Designing a minibinder for a MoaD/ThiS family protein

How can a helical binder cover exposed aromatic and aliphatic side chains while also accommodating the charged groups around them? That is the problem posed by this site, formed by strands and neighboring segments of a MoaD/ThiS family protein from Myxococcia. All structures and outcomes here are computed predictions, and none has been measured.

Target sequence: MKVTVELFGPQRERAGQGRLVLELPAGATVADAIRGAGLVDRVDLWVLVDGRRATRDSALADGARLTFFSPVGGG

Starting binder, 83 residues: SEEEYKRAVEGAGNLVMRRLRRLRRERGPEALRSRRRMSRIVRRALRRAGVRDEAIARRAWRLLMRLLGFEVAENESAEEDDQ

Structure prediction before any mutation:
């Protein structure tokens, strides 16, 4: 299944325009998408799924639109 | 433009996160549950980040409020109760 991830924060530059398309296994969760986007190390990540706050255990459907916000430390 | 919007979200979002850390420390986590207080923090952060375009500010406010856990309609604005 495919999901679209919009990134805000310093990781946006690493992903070009801050948008990724991830191919994930059926039954994937938000945690799987975080791993696919290279954000496993971020403990302060804010997550939306289809515009709603979600947890790392939330299941994803094909075509889901995710938003990840990662703040800049020390700013 | 789309880039202006993303910069607005990032700049204001960083300010919001820093403000929330202080607020949680000073008032406890329950202070973060007030929609009115969070809206004011977000709006102030957008002004401090230099966001002048009202359409961009409204769009960024909607996303930031959703990131804070509030439900926000697609066309909702940051109107207060003073209408």

The binder meets the target with helices 1 and 4. On helix 1, Tyr5, Lys6, Val9 and Glu10 gather around target Phe8, while on helix 4, Arg66, Leu67 and Leu68 cover the area around target Trp46 and Leu48. Each candidate carries mutations in the binder and is compared with the current lead, initially the starting design.

What does Arg66→Pro do in helix 4? Computed binding goes down sharply. Arginine rests against target Leu48 and Gly51, whereas the proline candidate cannot be placed reliably on the target. Proline lacks a backbone amide hydrogen and probably disrupts the helix.

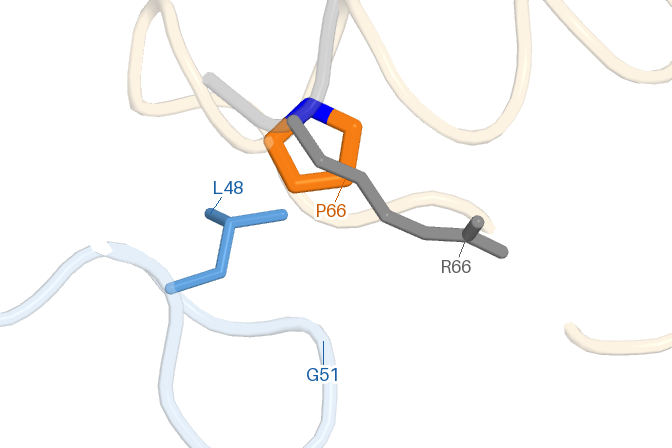
Arg66→Pro near target Leu48 and Gly51, with the old side chain gray, the new one orange and target residues blue. The close-ups each come from a single predicted structure, whose polar contacts are dashed; the text counts only contacts that most of the models share.

How do Val16→Ile and Arg21→Glu fare in helix 1? The candidate ranks worse. Val16 only grazes target Trp46, Arg21 forms a salt bridge with target Asp44, and neither replacement makes a lasting contact. Putting an acid near that aspartate is a plausible cost, though the two effects are not separated.

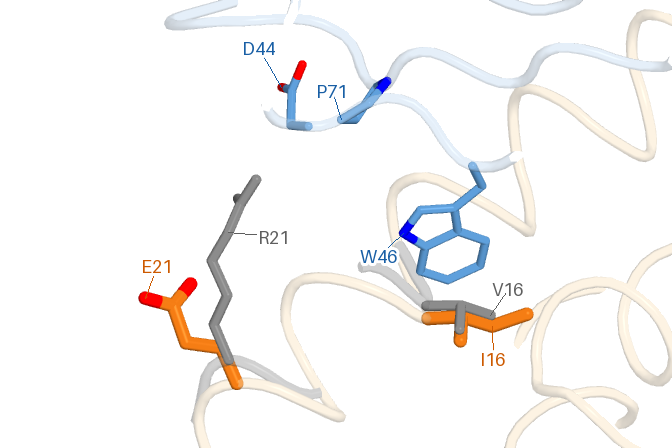
Arg21→Glu and Val16→Ile with target Asp44, Trp46 and Pro71.

What follows from Lys6→Arg in helix 1 with Leu67→Phe in helix 4? Computed binding goes up, and this becomes the current lead. Arg6 keeps the salt bridge to target Glu6 but loses a hydrogen bond to the backbone of target Gln17. Phe67 retains leucine's packing against target Trp46, Leu48 and Phe69 and also reaches target Thr67 and Phe68. The broader ring may cover the strands better, although this pair alone cannot assign credit.

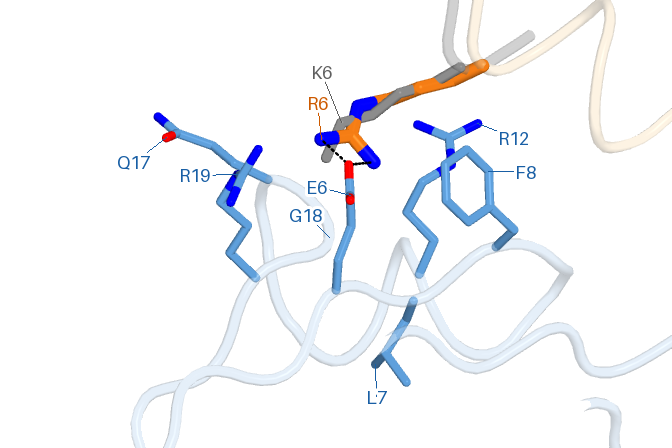
Lys6→Arg among target Glu6, Phe8, Arg12, Gln17 and Arg19.

Where do Phe67→Glu and Leu68→Ile take the design? It ranks far worse, with no dependable binding geometry. Both original residues touch target Trp46, and the backbone of Leu68 hydrogen-bonds to target Arg53. Burying a carboxylate against this largely nonpolar patch is likely to be costly.

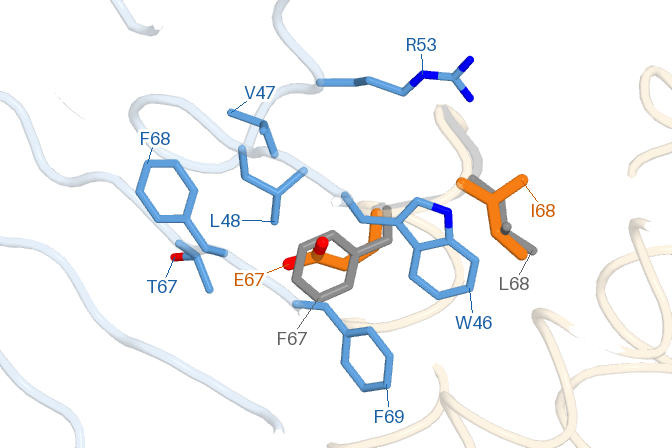
Phe67→Glu and Leu68→Ile laid onto the earlier pose, with target Trp46, Leu48, Arg53 and Phe69.

What happens with Val16→Arg and Arg21→Leu? The pair is computed to be unfavorable. Arg16 loses valine's contact with target Trp46, and Leu21 touches that ring in place of the salt bridge to target Asp44. Binder Met17 also loses several contacts, so the new packing apparently fails to repay the losses.

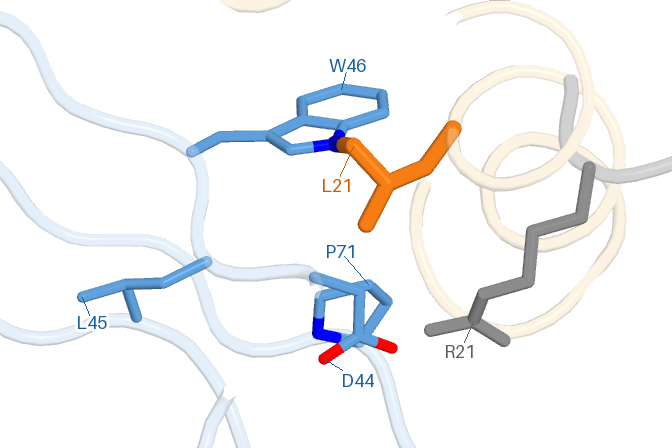
Arg21→Leu near target Asp44 and Trp46, with the old binder laid onto the new pose.

What is the effect of Met17→Ala in helix 1? The candidate ranks better and becomes the current lead. Methionine touches target Asp44, Trp46, Phe69 and Pro71, of which alanine keeps Trp46 and Pro71. Binder Phe67 now reaches target Val47 and Arg66 regains target Gly51, although salt bridges from binder Glu3 and Arg6 disappear. A smaller side chain may let helix 4 settle more closely.

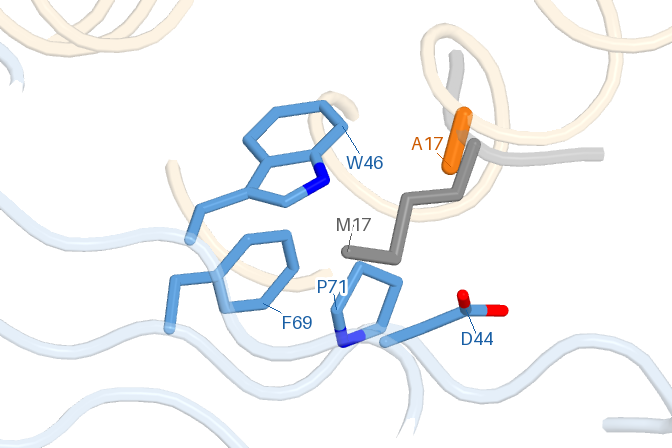
Met17→Ala beside target Asp44, Trp46, Phe69 and Pro71.

How does the combination of Arg18→Lys, Arg66→Met and Phe67→Leu compare? Computed binding goes down. Position 18, in helix 1, has no stable target contact either way, and Met66 preserves the packing on target Leu48 and Gly51. Leu67 gives up target Val47 and Thr67, making it the likeliest cause.

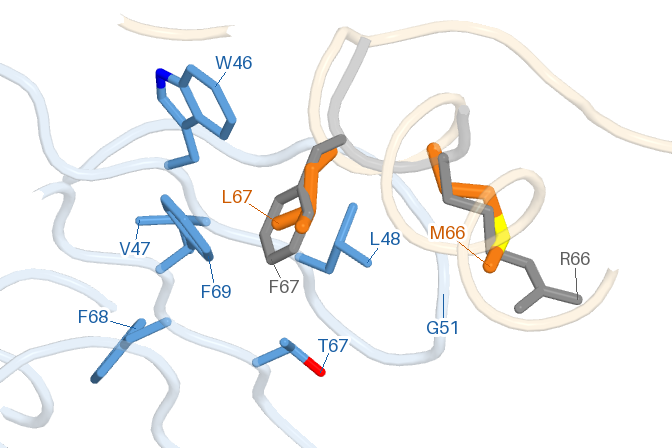
Phe67→Leu and Arg66→Met with target Trp46, Val47, Leu48, Gly51 and Thr67.

What about Asn14→Trp in helix 1 together with Arg66→Ser? This candidate ranks worse. Tryptophan still touches target Val72 but lacks asparagine's hydrogen bond to its backbone, while the short serine keeps target Leu48 and loses target Gly51. Either loss could contribute.

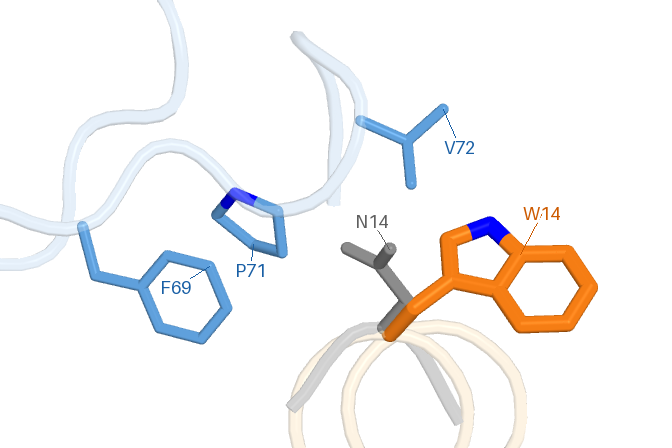
Asn14→Trp near target Phe69, Pro71 and Val72.

What do Glu3→Leu and Asn14→Tyr do in helix 1? Computed binding stays about level, and the current lead stands. Leu3 drops a marginal contact with target Arg12. Tyr14 loses the hydrogen bond to target Val72 and merely brushes target Phe69 and Pro71. That bond may be dispensable, or offset by the restored salt bridge from binder Arg6 to target Glu6.

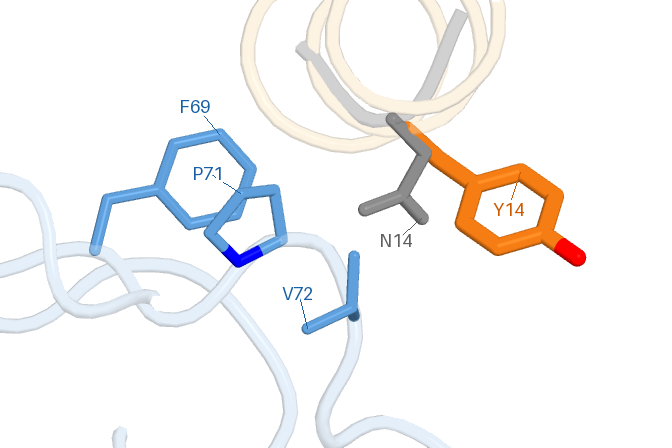
Asn14→Tyr near target Phe69, Pro71 and Val72.

What comes of Glu4→Leu in helix 1, Arg58→Gln in helix 4 and Glu80→Ala in a loop? Together they are computed to be favorable, and all three enter the current lead. None of these positions steadily touches the target before or after. Binder Glu3 regains its salt bridge with target Arg12, but binder Arg7 brings a like charge near the same residue. The contacts do not clearly explain the gain.

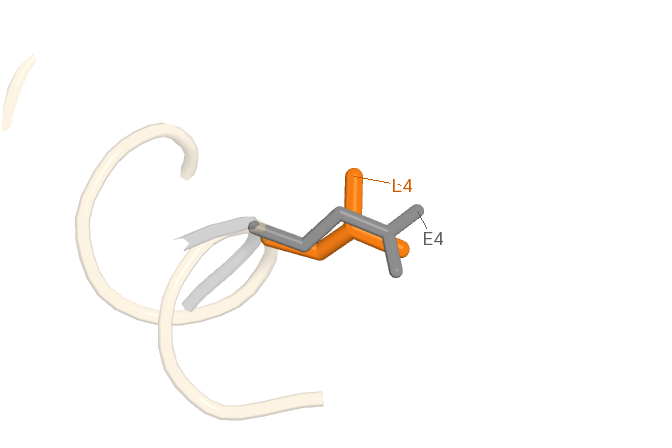
Glu4→Leu, with no target residue close enough to draw.

How does Phe67→Leu fare on its own? It ranks worse. Leucine keeps target Trp46, Leu48 and Phe69 and takes over the backbone hydrogen bond to target Arg53 from binder Leu68, but loses target Val47, Thr67 and Phe68. This isolates a preference for phenylalanine, probably owing to its wider coverage.

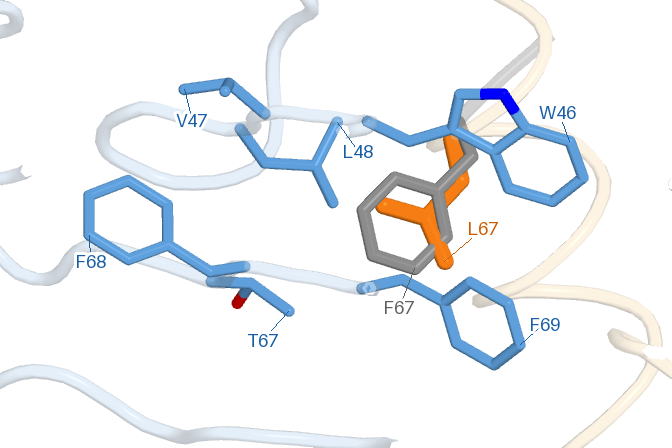
Phe67→Leu against target Trp46, Val47, Leu48, Thr67, Phe68 and Phe69.

What does Glu3→Gly change? The ranking hardly moves, and the mutation is not kept. The salt bridge to target Arg12 vanishes, while binder Arg6 pairs with target Glu6 and hydrogen-bonds to the backbone of target Leu7. These polar contacts may compensate for one another.

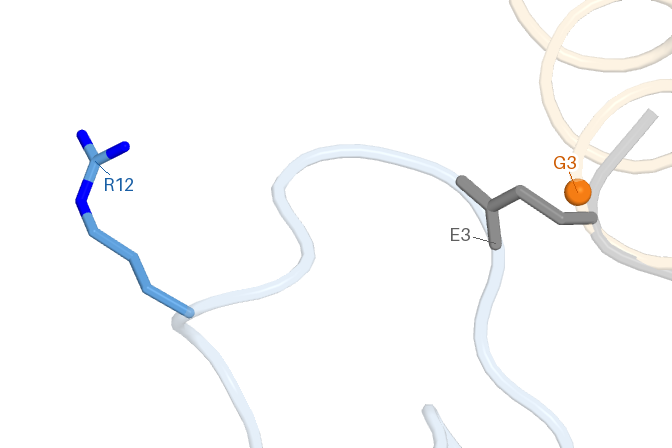
Glu3→Gly beside target Arg12.

What results from Arg6→Val with Phe67→His? Computed binding goes down steeply, and no reliable complex is predicted. Valine cannot reproduce arginine's reach toward target Phe8, Arg12 and Gln17, and histidine offers the target strands a smaller, more polar ring. Either mutation could be responsible.

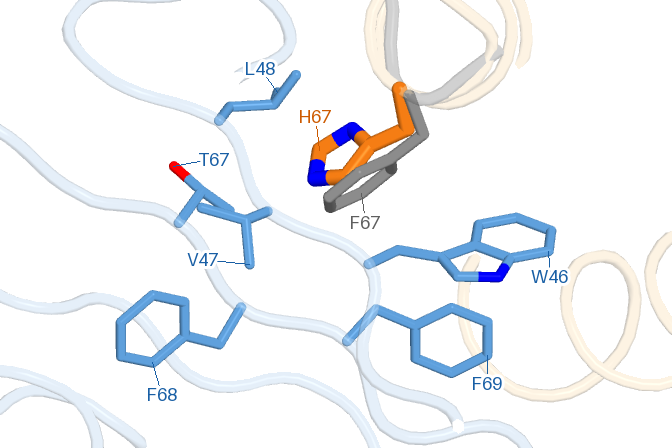
Phe67→His laid onto the earlier pose, with target Trp46, Leu48 and Phe69.

How about Arg6→Lys with the loop mutations Ala78→Met and Ala80→Glu? The set is computed to be roughly neutral and is not carried forward. Lysine, also long and positive, keeps arginine's contacts with target Phe8, Arg12 and Gln17, though it lies near target Arg19. Neither loop position engages the target.

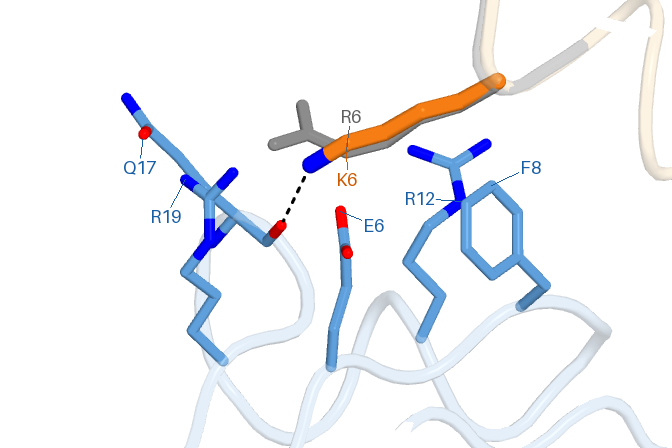
Arg6→Lys among target Glu6, Phe8, Arg12, Gln17 and Arg19.

What does Ala17→Gln bring? The candidate ranks worse. Glutamine keeps target Trp46 and Pro71, adds target Phe69 and hydrogen-bonds to the backbone of target Asp44. As with methionine, extra contacts accompany a poorer result, suggesting that bulk here costs more than it returns.

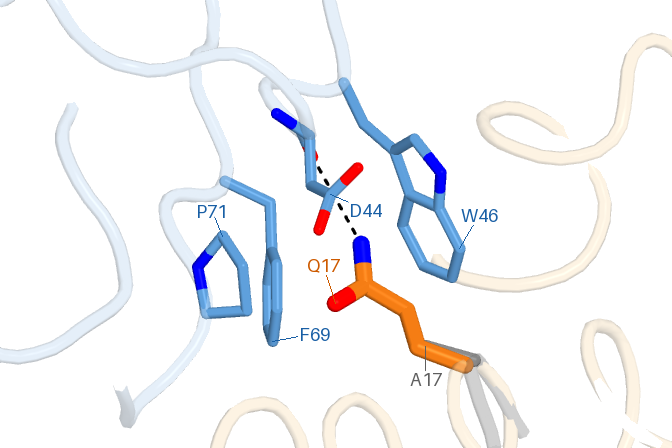
Ala17→Gln beside target Asp44, Trp46, Phe69 and Pro71.

How does the design respond to Phe67→Ala? The mutation is computed to be strongly unfavorable, leaving the binder's placement uncertain. A methyl group cannot span target Trp46 to Leu48 and Thr67 to Phe69 as the ring does, so the interface presumably loses its anchor.

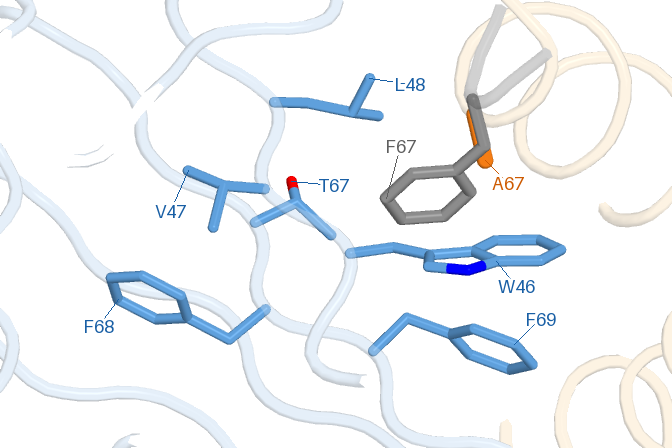
Phe67→Ala with target Trp46, Leu48, Thr67 and Phe69.

What happens with Arg6→Tyr and the loop mutation Asn75→Gly? Computed binding is essentially unchanged, so the current lead remains. Tyrosine keeps the packing on target Phe8 and Arg12 and hydrogen-bonds to target Glu6 instead of Gln17, apparently an even trade. Position 75 makes no steady contact in either form.

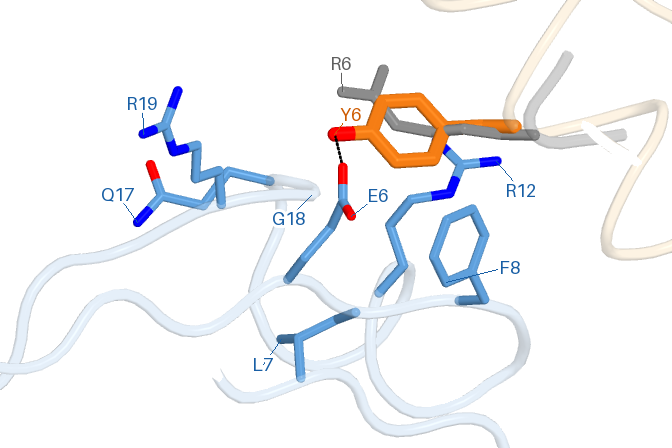
Arg6→Tyr among target Glu6, Phe8, Arg12, Gln17 and Gly18.

The best design overall carries Glu4→Leu, Lys6→Arg, Met17→Ala, Arg58→Gln, Leu67→Phe and Glu80→Ala. It ranks far better than the start, and its interface is predicted with confidence.

Final sequence: SEELYRRAVEGAGNLVARRLRRLRRERGPEALRSRRRMSRIVRRALRRAGVRDEAIAQRAWRLLMRFLGFEVAENESAEADDQ

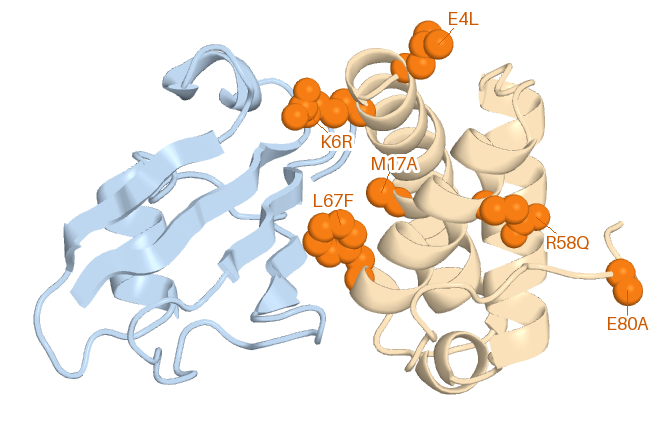
The final complex, with the target pale blue, the binder pale orange and side chains that differ from the start as orange spheres.

The predictions favor, above all, a large nonpolar ring at binder position 67, spread across the target strands around Trp46, Leu48 and Phe69. Leucine ranks worse there and alanine far worse, as do the double mutants containing glutamate or histidine. At binder position 17, facing target Trp46 and Pro71, small alanine is preferred to methionine or glutamine.

Around these positions, the best design keeps binder Tyr5, Val9, Glu10 and Leu63 against target Phe8, with Glu10 also pairing with target Arg12, though none of these is varied. Binder position 6 appears to accept arginine, lysine or tyrosine, each able both to pack and to hydrogen-bond, and position 3 is tolerant. The predictions argue against proline at binder position 66 and, more tentatively because the mutations come in combinations, for retaining binder Val16, Arg21 and Arg66.